User: The target is an Actinomycetes DNA primase, possibly just one domain of it, and the binder is a minibinder.
Target sequence: MGFPAEMRFRNQWVRRRGKVPLQVSGGNASSTSPGTWASFDAVSASRVGDGLGIMLGNGLGCLDLDHCIDAGGVVAPWALAAIAKTENIVFIEVSLSGDGLHVFRLCPEASGRRFPQVGGGAIEVYSRARFIACTGNVWRGWHCGS
Starting binder sequence: GLSKKERRKILNIILNMILVMRYINNPAAAPPNPIYGPYDPYNPYDPEARKKAKKAAKKGKGKSAADYYDYDREYSEEEILRVLKAL

Predicted complex (target, then binder):
Amino acid sequence: MGFPAEMRFRNQWVRRRGKVPLQVSGGNASSTSPGTWASFDAVSASRVGDGLGIMLGNGLGCLDLDHCIDAGGVVAPWALAAIAKTENIVFIEVSLSGDGLHVFRLCPEASGRRFPQVGGGAIEVYSRARFIACTGNVWRGWHCGS
Amino acid sequence: GLSKKERRKILNIILNMILVMRYINNPAAAPPNPIYGPYDPYNPYDPEARKKAKKAAKKGKGKSAADYYDYDREYSEEEILRVLKAL
Repeated sequence: MGFPAEMRFRNQWVRRRGKVPLQVSGGNASSTSPGTWASFDAVSASRVGDGLGIMLGNGLGCLDLDHCIDAGGVVAPWALAAIAKTENIVFIEVSLSGDGLHVFRLCPEASGRRFPQVGGGAIEVYSRARFIACTGNVWRGWHCGS
Repeated sequence: GLSKKERRKILNIILNMILVMRYINNPAAAPPNPIYGPYDPYNPYDPEARKKAKKAAKKGKGKSAADYYDYDREYSEEEILRVLKAL
């Protein structure tokens, strides 16, 4: 698994089926019920659902850059600008749909905000009480180079 | 050229980019969502925001709270000026 230590040490992990968060026990998980969350080791060992995800909070946030990658694999300028401005990034992955990015970063908790962009895209900023369906598909543009 | 609808859409995109660039590293300082004023209806730790979102969804007839926050919602020029003044 390609997730960084800053994410793996947390007890904020869940299983998922598509974008529906699940406990390792098989029941639904909730972004507002930490008792439904688990360790990284527990979700990695589980076969419940079809993948894993993480609940935001406790210093972990995420920019959800929706519809920011076109059919040719080109990342939109507004998404690149948002990434360049974001401090304390720990991990950037390609989203489940393949046309978005999850920019995980360390930040204080705040209410979620949505900022619509051109082309039907959006920048969504979350830092608490929110499920992110993780892919582990590291976005290579993050480190620019070969 | 531009129609009134196209101009308003462009102004909204510009405003949203200004807001994100200003507040991306301190989102708590961002001005409130103009539709809901000082409350964020998607904040599960704020019961008043949840009540307001539920009421707004019912007024939207056939729409959920998530649909009410459709990313196509555009601010009026008056709302744009109000947000800019709050910066």
Every structure and every verdict on binding here is computed; none comes from an experiment. I'm thinking about N25D for the binder, in the loop just after helix 1. Worth it?

Model: Probably not; binding is predicted to fall. In the parent, the side chain of N25 hydrogen-bonds to the backbone of the target's K85 and E87 and rests against T86 and E87. The D25 model isn't confident enough to show what replaces those contacts. A likely reason for the drop is charge: aspartate brings a negative side chain close to E87, which is also negative. N25 stays.

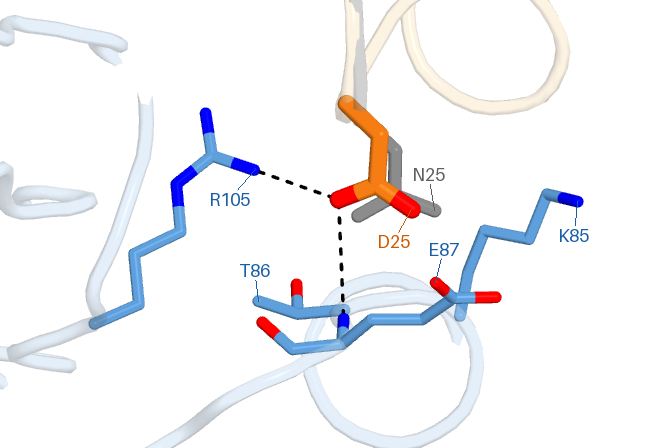
Close-up of N25D with the target's K85, T86, E87 and R105; the old side chain is gray, the new one orange and the target blue. Only one of the repeated predictions is pictured each time, with dashes for its possible hydrogen bonds; some don't hold up in repeat predictions, and the text doesn't count them.

User: Next, V20A, in the middle of helix 1. Is that variant predicted to be the better binder?

Model: Yes, predicted better. V20 sits against the target's F115 and I123. A20 keeps F115 but gives up I123. Nearby, the binder's N16 now packs against P116 but loses its side-chain hydrogen bond to that residue's backbone, and I24 trades K85 for T86. The contact changes are mixed and don't plainly account for the gain. Perhaps the smaller side chain lets the helix sit more comfortably against F115. V20A is carried forward, so the parent now has A20.

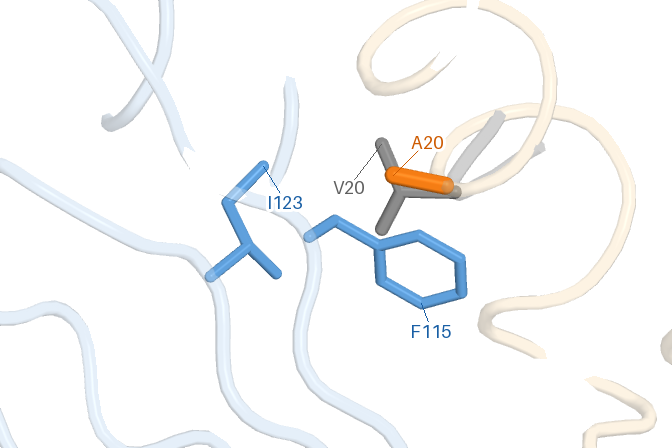
Close-up of V20A with the target's F115 and I123.

User: If I introduce N43D, in the long loop before helix 2, does predicted binding go down?

Model: No, it's expected to hold steady. N43 packs on the target's R130. D43 still does, and adds a salt bridge to R130 and a side-chain hydrogen bond to the backbone of F131. The negative charge suits an arginine. Elsewhere, though, P27 loses its contact with A110 and P38 its backbone hydrogen bond to R128, which may offset the benefit. The parent keeps N43.

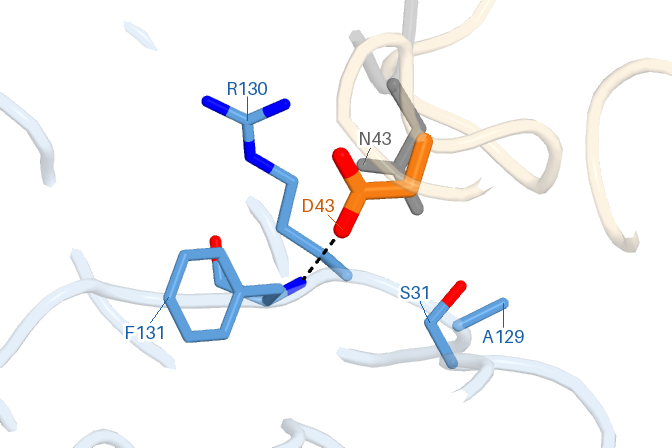
Close-up of N43D with the target's S31, A129, R130 and F131.

User: Now three swaps together: N25D again, with Y39I and Y45V in the long loop. Would you expect them to loosen this binder's hold on the target?

Model: Yes, the hold is predicted to loosen. D25 gains a salt bridge with the target's K85, but the side-chain hydrogen bonds N25 made to the backbone of K85 and E87 are gone. Y45 packs on K19 and P21, while V45 reaches nothing steadily. Position 39 has no steady contact either way. The binder also shifts, bringing Y23 onto R113 and F115. The trial can't divide the blame, but N25D also did poorly alone, and trading Y45's large aromatic ring for a small side chain may add to the loss. None of the three is kept.

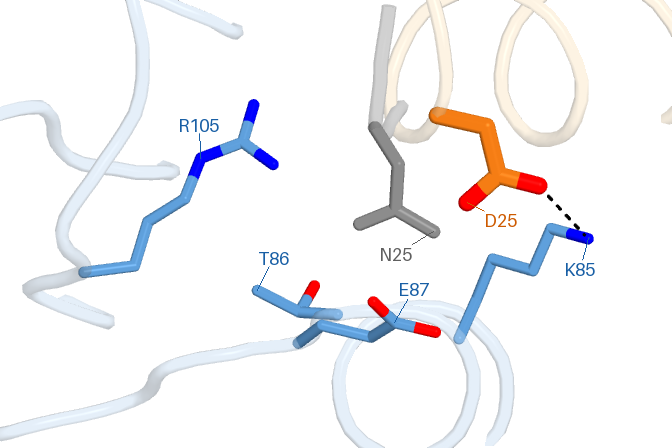
Close-up of N25D, from the variant that also has Y39I and Y45V, with the target's K85, T86, E87 and R105.

User: If we make N16Q, on helix 1, do we lose affinity?

Model: No, affinity is predicted to be about the same. Both N16 and Q16 pack on the target's F115 and P116. Glutamine is slightly longer but just as polar and uncharged, which probably explains why so little changes. Around it, N25 picks up a hydrogen bond to R105 while P31 loses its backbone hydrogen bond to R113. N16 stays in the parent.

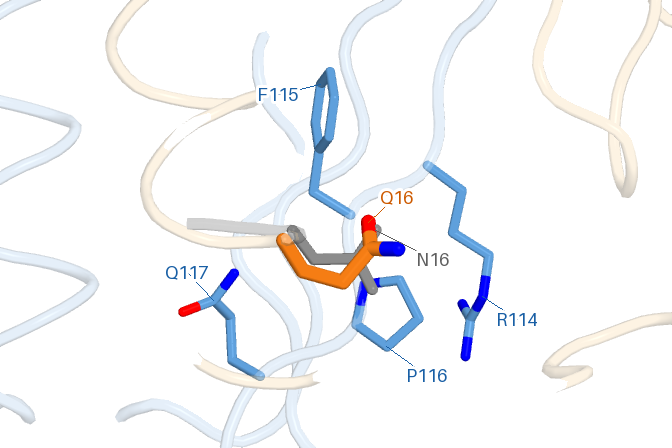
Close-up of N16Q with the target's R114, F115, P116 and Q117.

User: Would a Y71W variant, changed in the loop after helix 3, bind the target weaker than the parent, or stronger?

Model: Probably neither; the two are predicted to be roughly equal. Y71 only grazes the target's R114 and P116. W71 lies more firmly on R113 and R114, as a broad aromatic side chain can. Against that, P27 loses V125 and P38 loses its backbone hydrogen bond to R128, so the local gain may simply be cancelled. The parent keeps Y71.

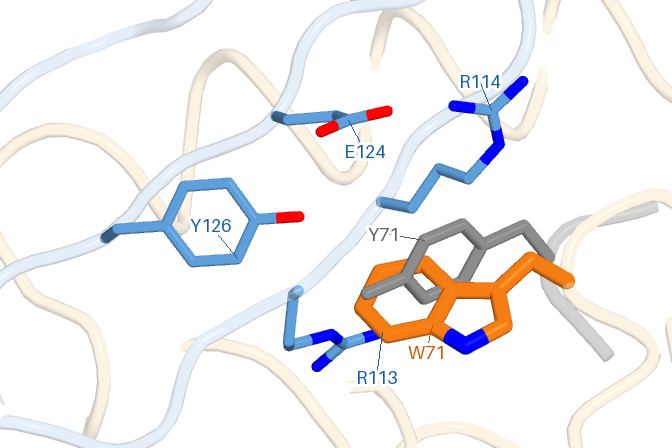
Close-up of Y71W with the target's R113, R114, E124 and Y126.

User: I'm thinking about L19A on helix 1, together with A28G and P32F in the loop that follows it. Worth it?

Model: Probably not; binding is predicted to fall. L19 packs on the target's F115, and A19 still touches it, but with much less greasy surface. Residue 28 has only a glancing contact with A110 before and after, and residue 32 has no steady contact in either version. The pose also moves, costing P31 its backbone hydrogen bond to R113. The lost bulk at 19 is a reasonable suspect, though no trial tests it alone. The parent is unchanged.

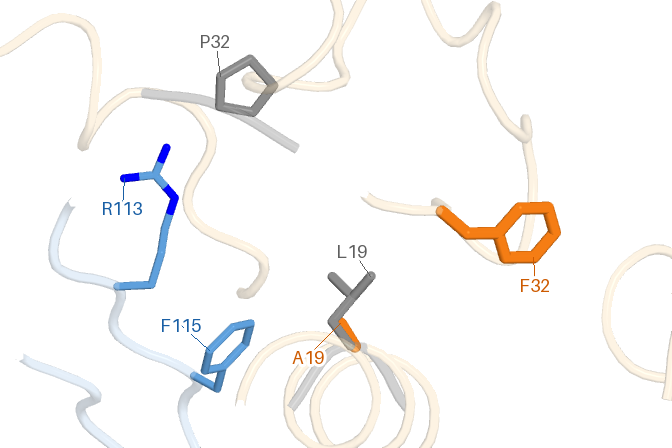
Close-up of L19A and P32F with the target's R113 and F115.

User: Is the variant with N16A, A30N and A49S predicted to be the better binder here? Those sit on helix 1, in the long loop and on helix 2.

Model: No, predicted much worse. In the parent, N16 packs on the target's F115 and P116, A30 skims R113, and A49 skims S31 and T32. The variant has no trustworthy pose, so its new contacts can't be read. N16 has the most to lose, since alanine is both smaller and nonpolar, whereas glutamine there was tolerated. Still, the three swaps came together and the cause stays open. All are dropped.

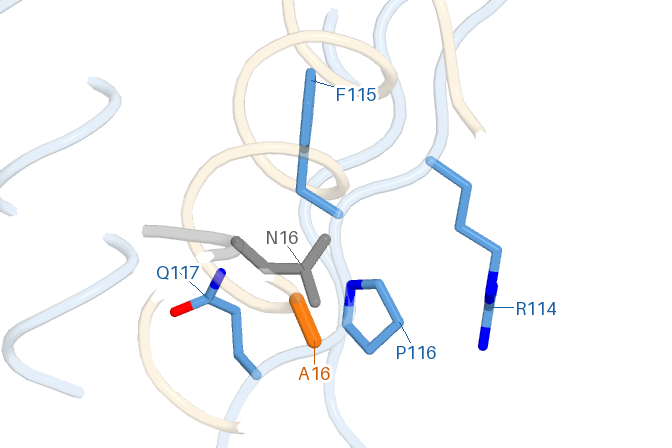
Close-up of N16A, laid onto the earlier design's pose, with the target's R114, F115, P116 and Q117.

User: Back to position 71: if I introduce Y71N, does predicted binding go down?

Model: No, it's expected to hold steady. Y71 has only light contact with the target's R114 and P116, and N71 has equally light contact with G112, R113 and R114. With so little resting on this side chain, losing the ring probably costs little. Tryptophan made no difference here either, so the position looks tolerant. Y71 stays.

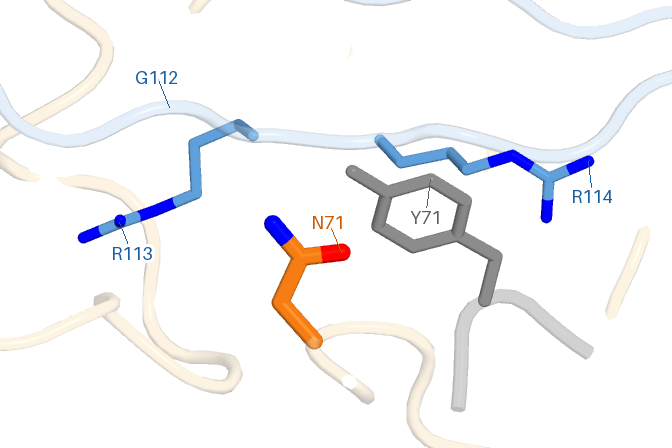
Close-up of Y71N, with the old binder laid onto the new pose, and the target's G112, R113 and R114.

User: Would you expect E48D, on helix 2, to loosen this binder's hold on the target?

Model: No, the hold is predicted to be unchanged. E48 just brushes the target's S30, and the shorter D48 has no steady contact. The charge is the same and little was at stake, which fits the flat result. The pose does shift: Y23 gains R113, F115 and a side-chain hydrogen bond to the backbone of S111, while P38 and Y42 lose backbone hydrogen bonds to R128 and R130. E48 stays.

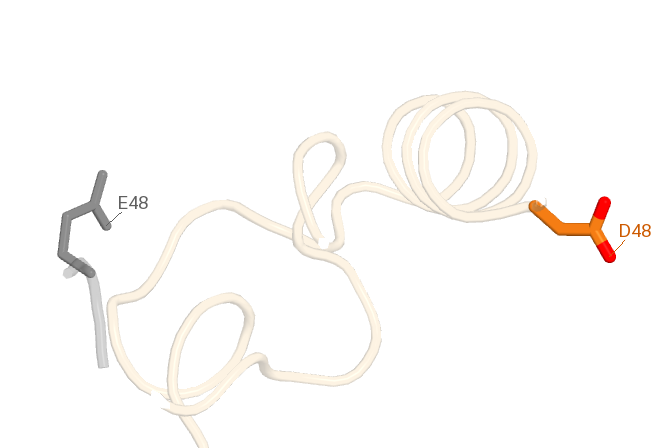
Close-up of E48D, with the old binder laid onto the new pose and no target residue close enough to be drawn.

User: If we make A49M, one residue further along helix 2, do we lose affinity?

Model: No, affinity is predicted to be about the same. A49 lightly touches the target's S31 and T32; M49 lightly touches A129 instead. The longer, greasier side chain finds no firm nonpolar partner, which may be why it brings no gain. The parent keeps A49.

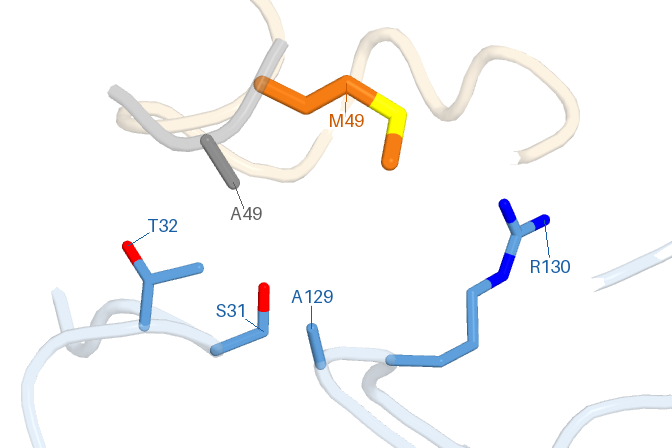
Close-up of A49M with the target's S31, T32, A129 and R130.

User: Would a variant with N33R, P38Y and D40Q, all in the long loop, bind the target weaker than the parent, or stronger?

Model: Probably neither; they're predicted to be roughly equal, which is surprising. R33 puts a positive charge near the target's R113, also positive. Y38 loses P38's backbone hydrogen bond to R128. Q40 loses both the packing on Y126 and the salt bridge to R130 that D40 made. In the shifted pose, A20 gains I123 and Y23 gains R113 and a hydrogen bond to the backbone of S111, which may compensate. The parent keeps its original residues at all three positions.

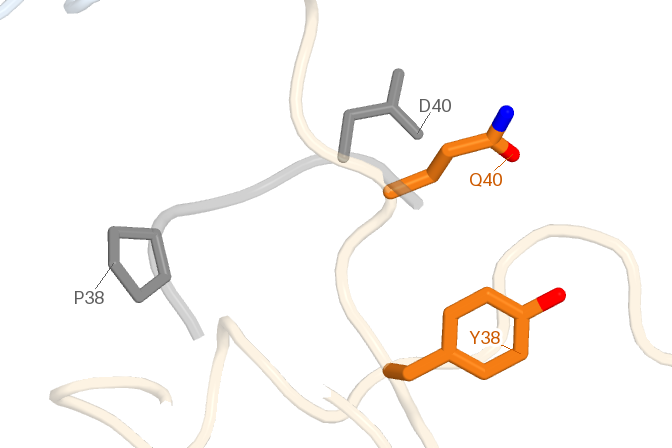
Close-up of P38Y and D40Q, with the old binder laid onto the new pose and no target residue close enough to be drawn.

User: I'm thinking about A20L and I24L on helix 1, plus E48D on helix 2. Worth it?

Model: Probably not; binding is predicted to fall, and by a lot. A20 packs on the target's F115. I24 fits against L63, A82 and T86, and its backbone hydrogen-bonds to R105. No reliable pose exists for the variant. E48D was neutral alone, so suspicion falls on the helix 1 pair. Leucine is much larger than alanine and may crowd position 20, while I24L alters only the shape of a side chain of equal size. The two aren't separated here. None is kept.

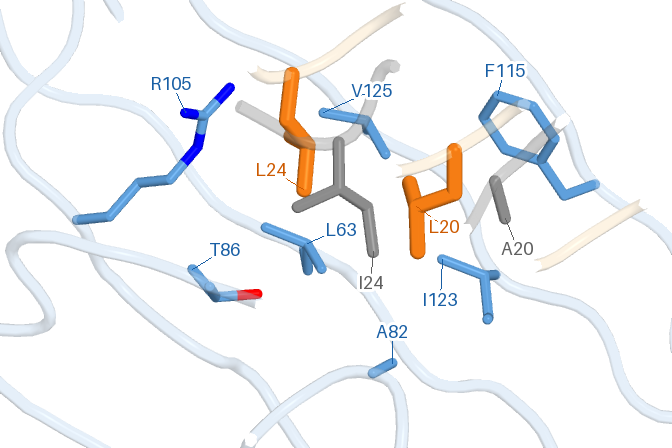
Close-up of A20L and I24L with the target's L63, A82, T86, R105, F115, I123 and V125.

User: Is the variant with M17Q, Y39S and K85A predicted to be the better binder here? That K85 is the binder's own, in its last helix.

Model: No, predicted comparable. M17 packs on the target's W78, while Q17 only skims W78 and Q117. S39 gains a faint touch on G112, and the binder's residue 85 has no steady contact before or after. Glutamine is a poorer match for a tryptophan surface, but new contacts from A20 to I123 and from Y23 to R113 may make up for it. The parent stays as it was.

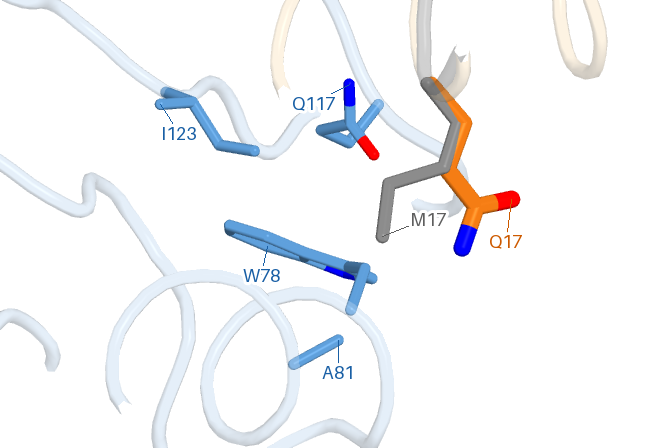
Close-up of M17Q with the target's W78, A81, Q117 and I123.

User: If I introduce A30L, Y39Q and N43D together in the long loop, does predicted binding go down?

Model: No, it's predicted to go up. A30 barely meets the target's R113, whereas L30 packs on F115. Q39 gains a light touch on S111. D43 forms a salt bridge with R130 and side-chain hydrogen bonds to S31 and to the backbone of F131. N43D alone was neutral, so the gain probably needs at least one of its companions; a greasy side chain meeting F115 is a plausible contributor, though unproven. All three swaps are carried forward.

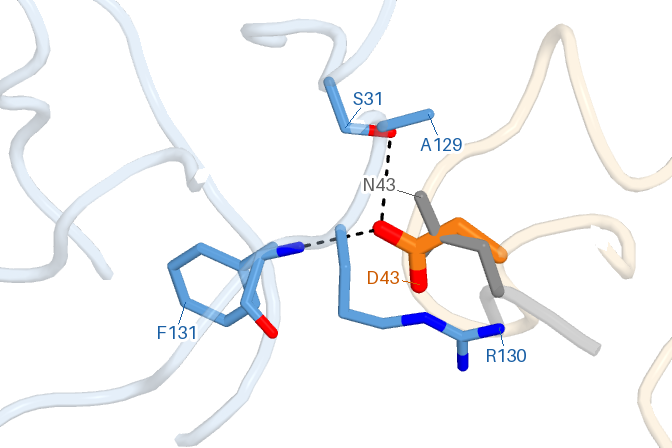
Close-up of N43D, from the variant that also has A30L and Y39Q, with the target's S31, A129, R130 and F131.

User: Would you expect Q39E to loosen this binder's hold on the target?

Model: Yes, it's predicted to loosen. Q39 and E39 touch the target's S111 equally lightly, so the direct contact doesn't explain the drop. Contacts are lost elsewhere: I13 with Q117, D40 with A129 and D70 with R114. One possibility is that a new negative charge right beside the binder's D40 disturbs the loop. Q39 stays.

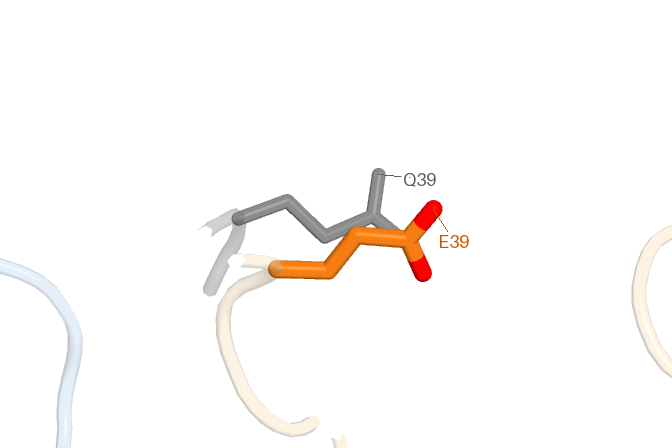
Close-up of Q39E, with no target residue close enough to be drawn.

User: If we make D70S, in the loop after helix 3, do we lose affinity?

Model: No, we're predicted to gain it. D70 packs on the target's R114 and forms a salt bridge with it; S70 keeps only the packing. Losing an ionic contact would normally suggest weaker binding, so the contacts don't explain this gain. D70S is carried forward.

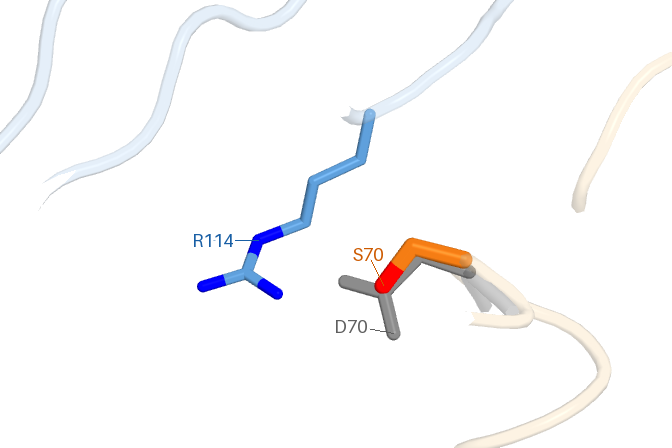
Close-up of D70S with the target's R114.

User: Where does that leave the design?

Model: The D70S variant is the overall best, with V20A, A30L, Y39Q, N43D and D70S all in place. It is predicted to bind far better than the starting design, and its modelled interface is confident.
Final binder sequence: GLSKKERRKILNIILNMILAMRYINNPAALPPNPIYGPQDPYDPYDPEARKKAKKAAKKGKGKSAADYYSYDREYSEEEILRVLKAL

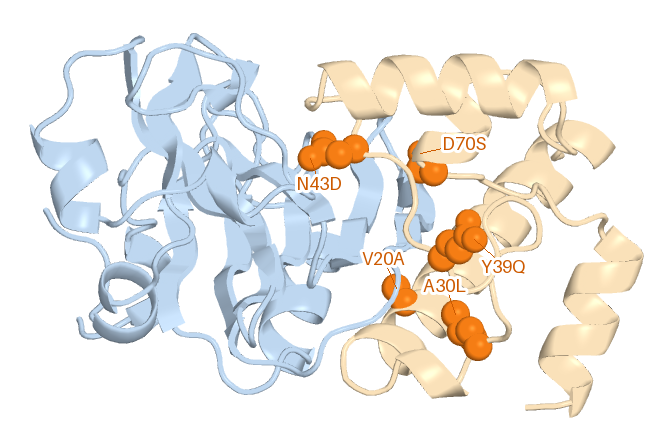
The whole final complex, with the target in pale blue, the binder in pale orange and the side chains that differ from the start as orange spheres.

User: So what does this target want from a binder?

Model: The predictions favor a mostly nonpolar helix 1. I13, M17, L19, A20, M21 and I24 cover a surface that includes the target's V118, W78, F115, I123, A82 and L63. Position 20 favors a small side chain: alanine beat valine, and leucine appeared in a variant that fared very badly, though not alone. Keeping L19 large looks prudent, but that too rests on a combined trial. M17 seems more forgiving, since glutamine was tolerated in company.

Two positions favor polar, uncharged side chains. N25 hydrogen-bonds to the backbone of K85 and E87, and aspartate did worse there both times. N16 accepts glutamine, while alanine there is suspect but untested alone.

In the long loop, L30 offers F115 a nonpolar partner, and Y45 covers K19 and F131. Acids suit the arginines: D40 pairs with R128 and D43 with R130. Neither pairing is a guarantee, as N43D was neutral alone and D40Q was tolerated alongside two other swaps.

What to avoid is charge added without regard to its neighbors. Q39E was predicted to hurt, and D70S to help despite losing a salt bridge to R114, where D72 still makes one in the final model. Effort spent on positions 48, 49 and 71 is predicted to matter little, at least for the single swaps tried there.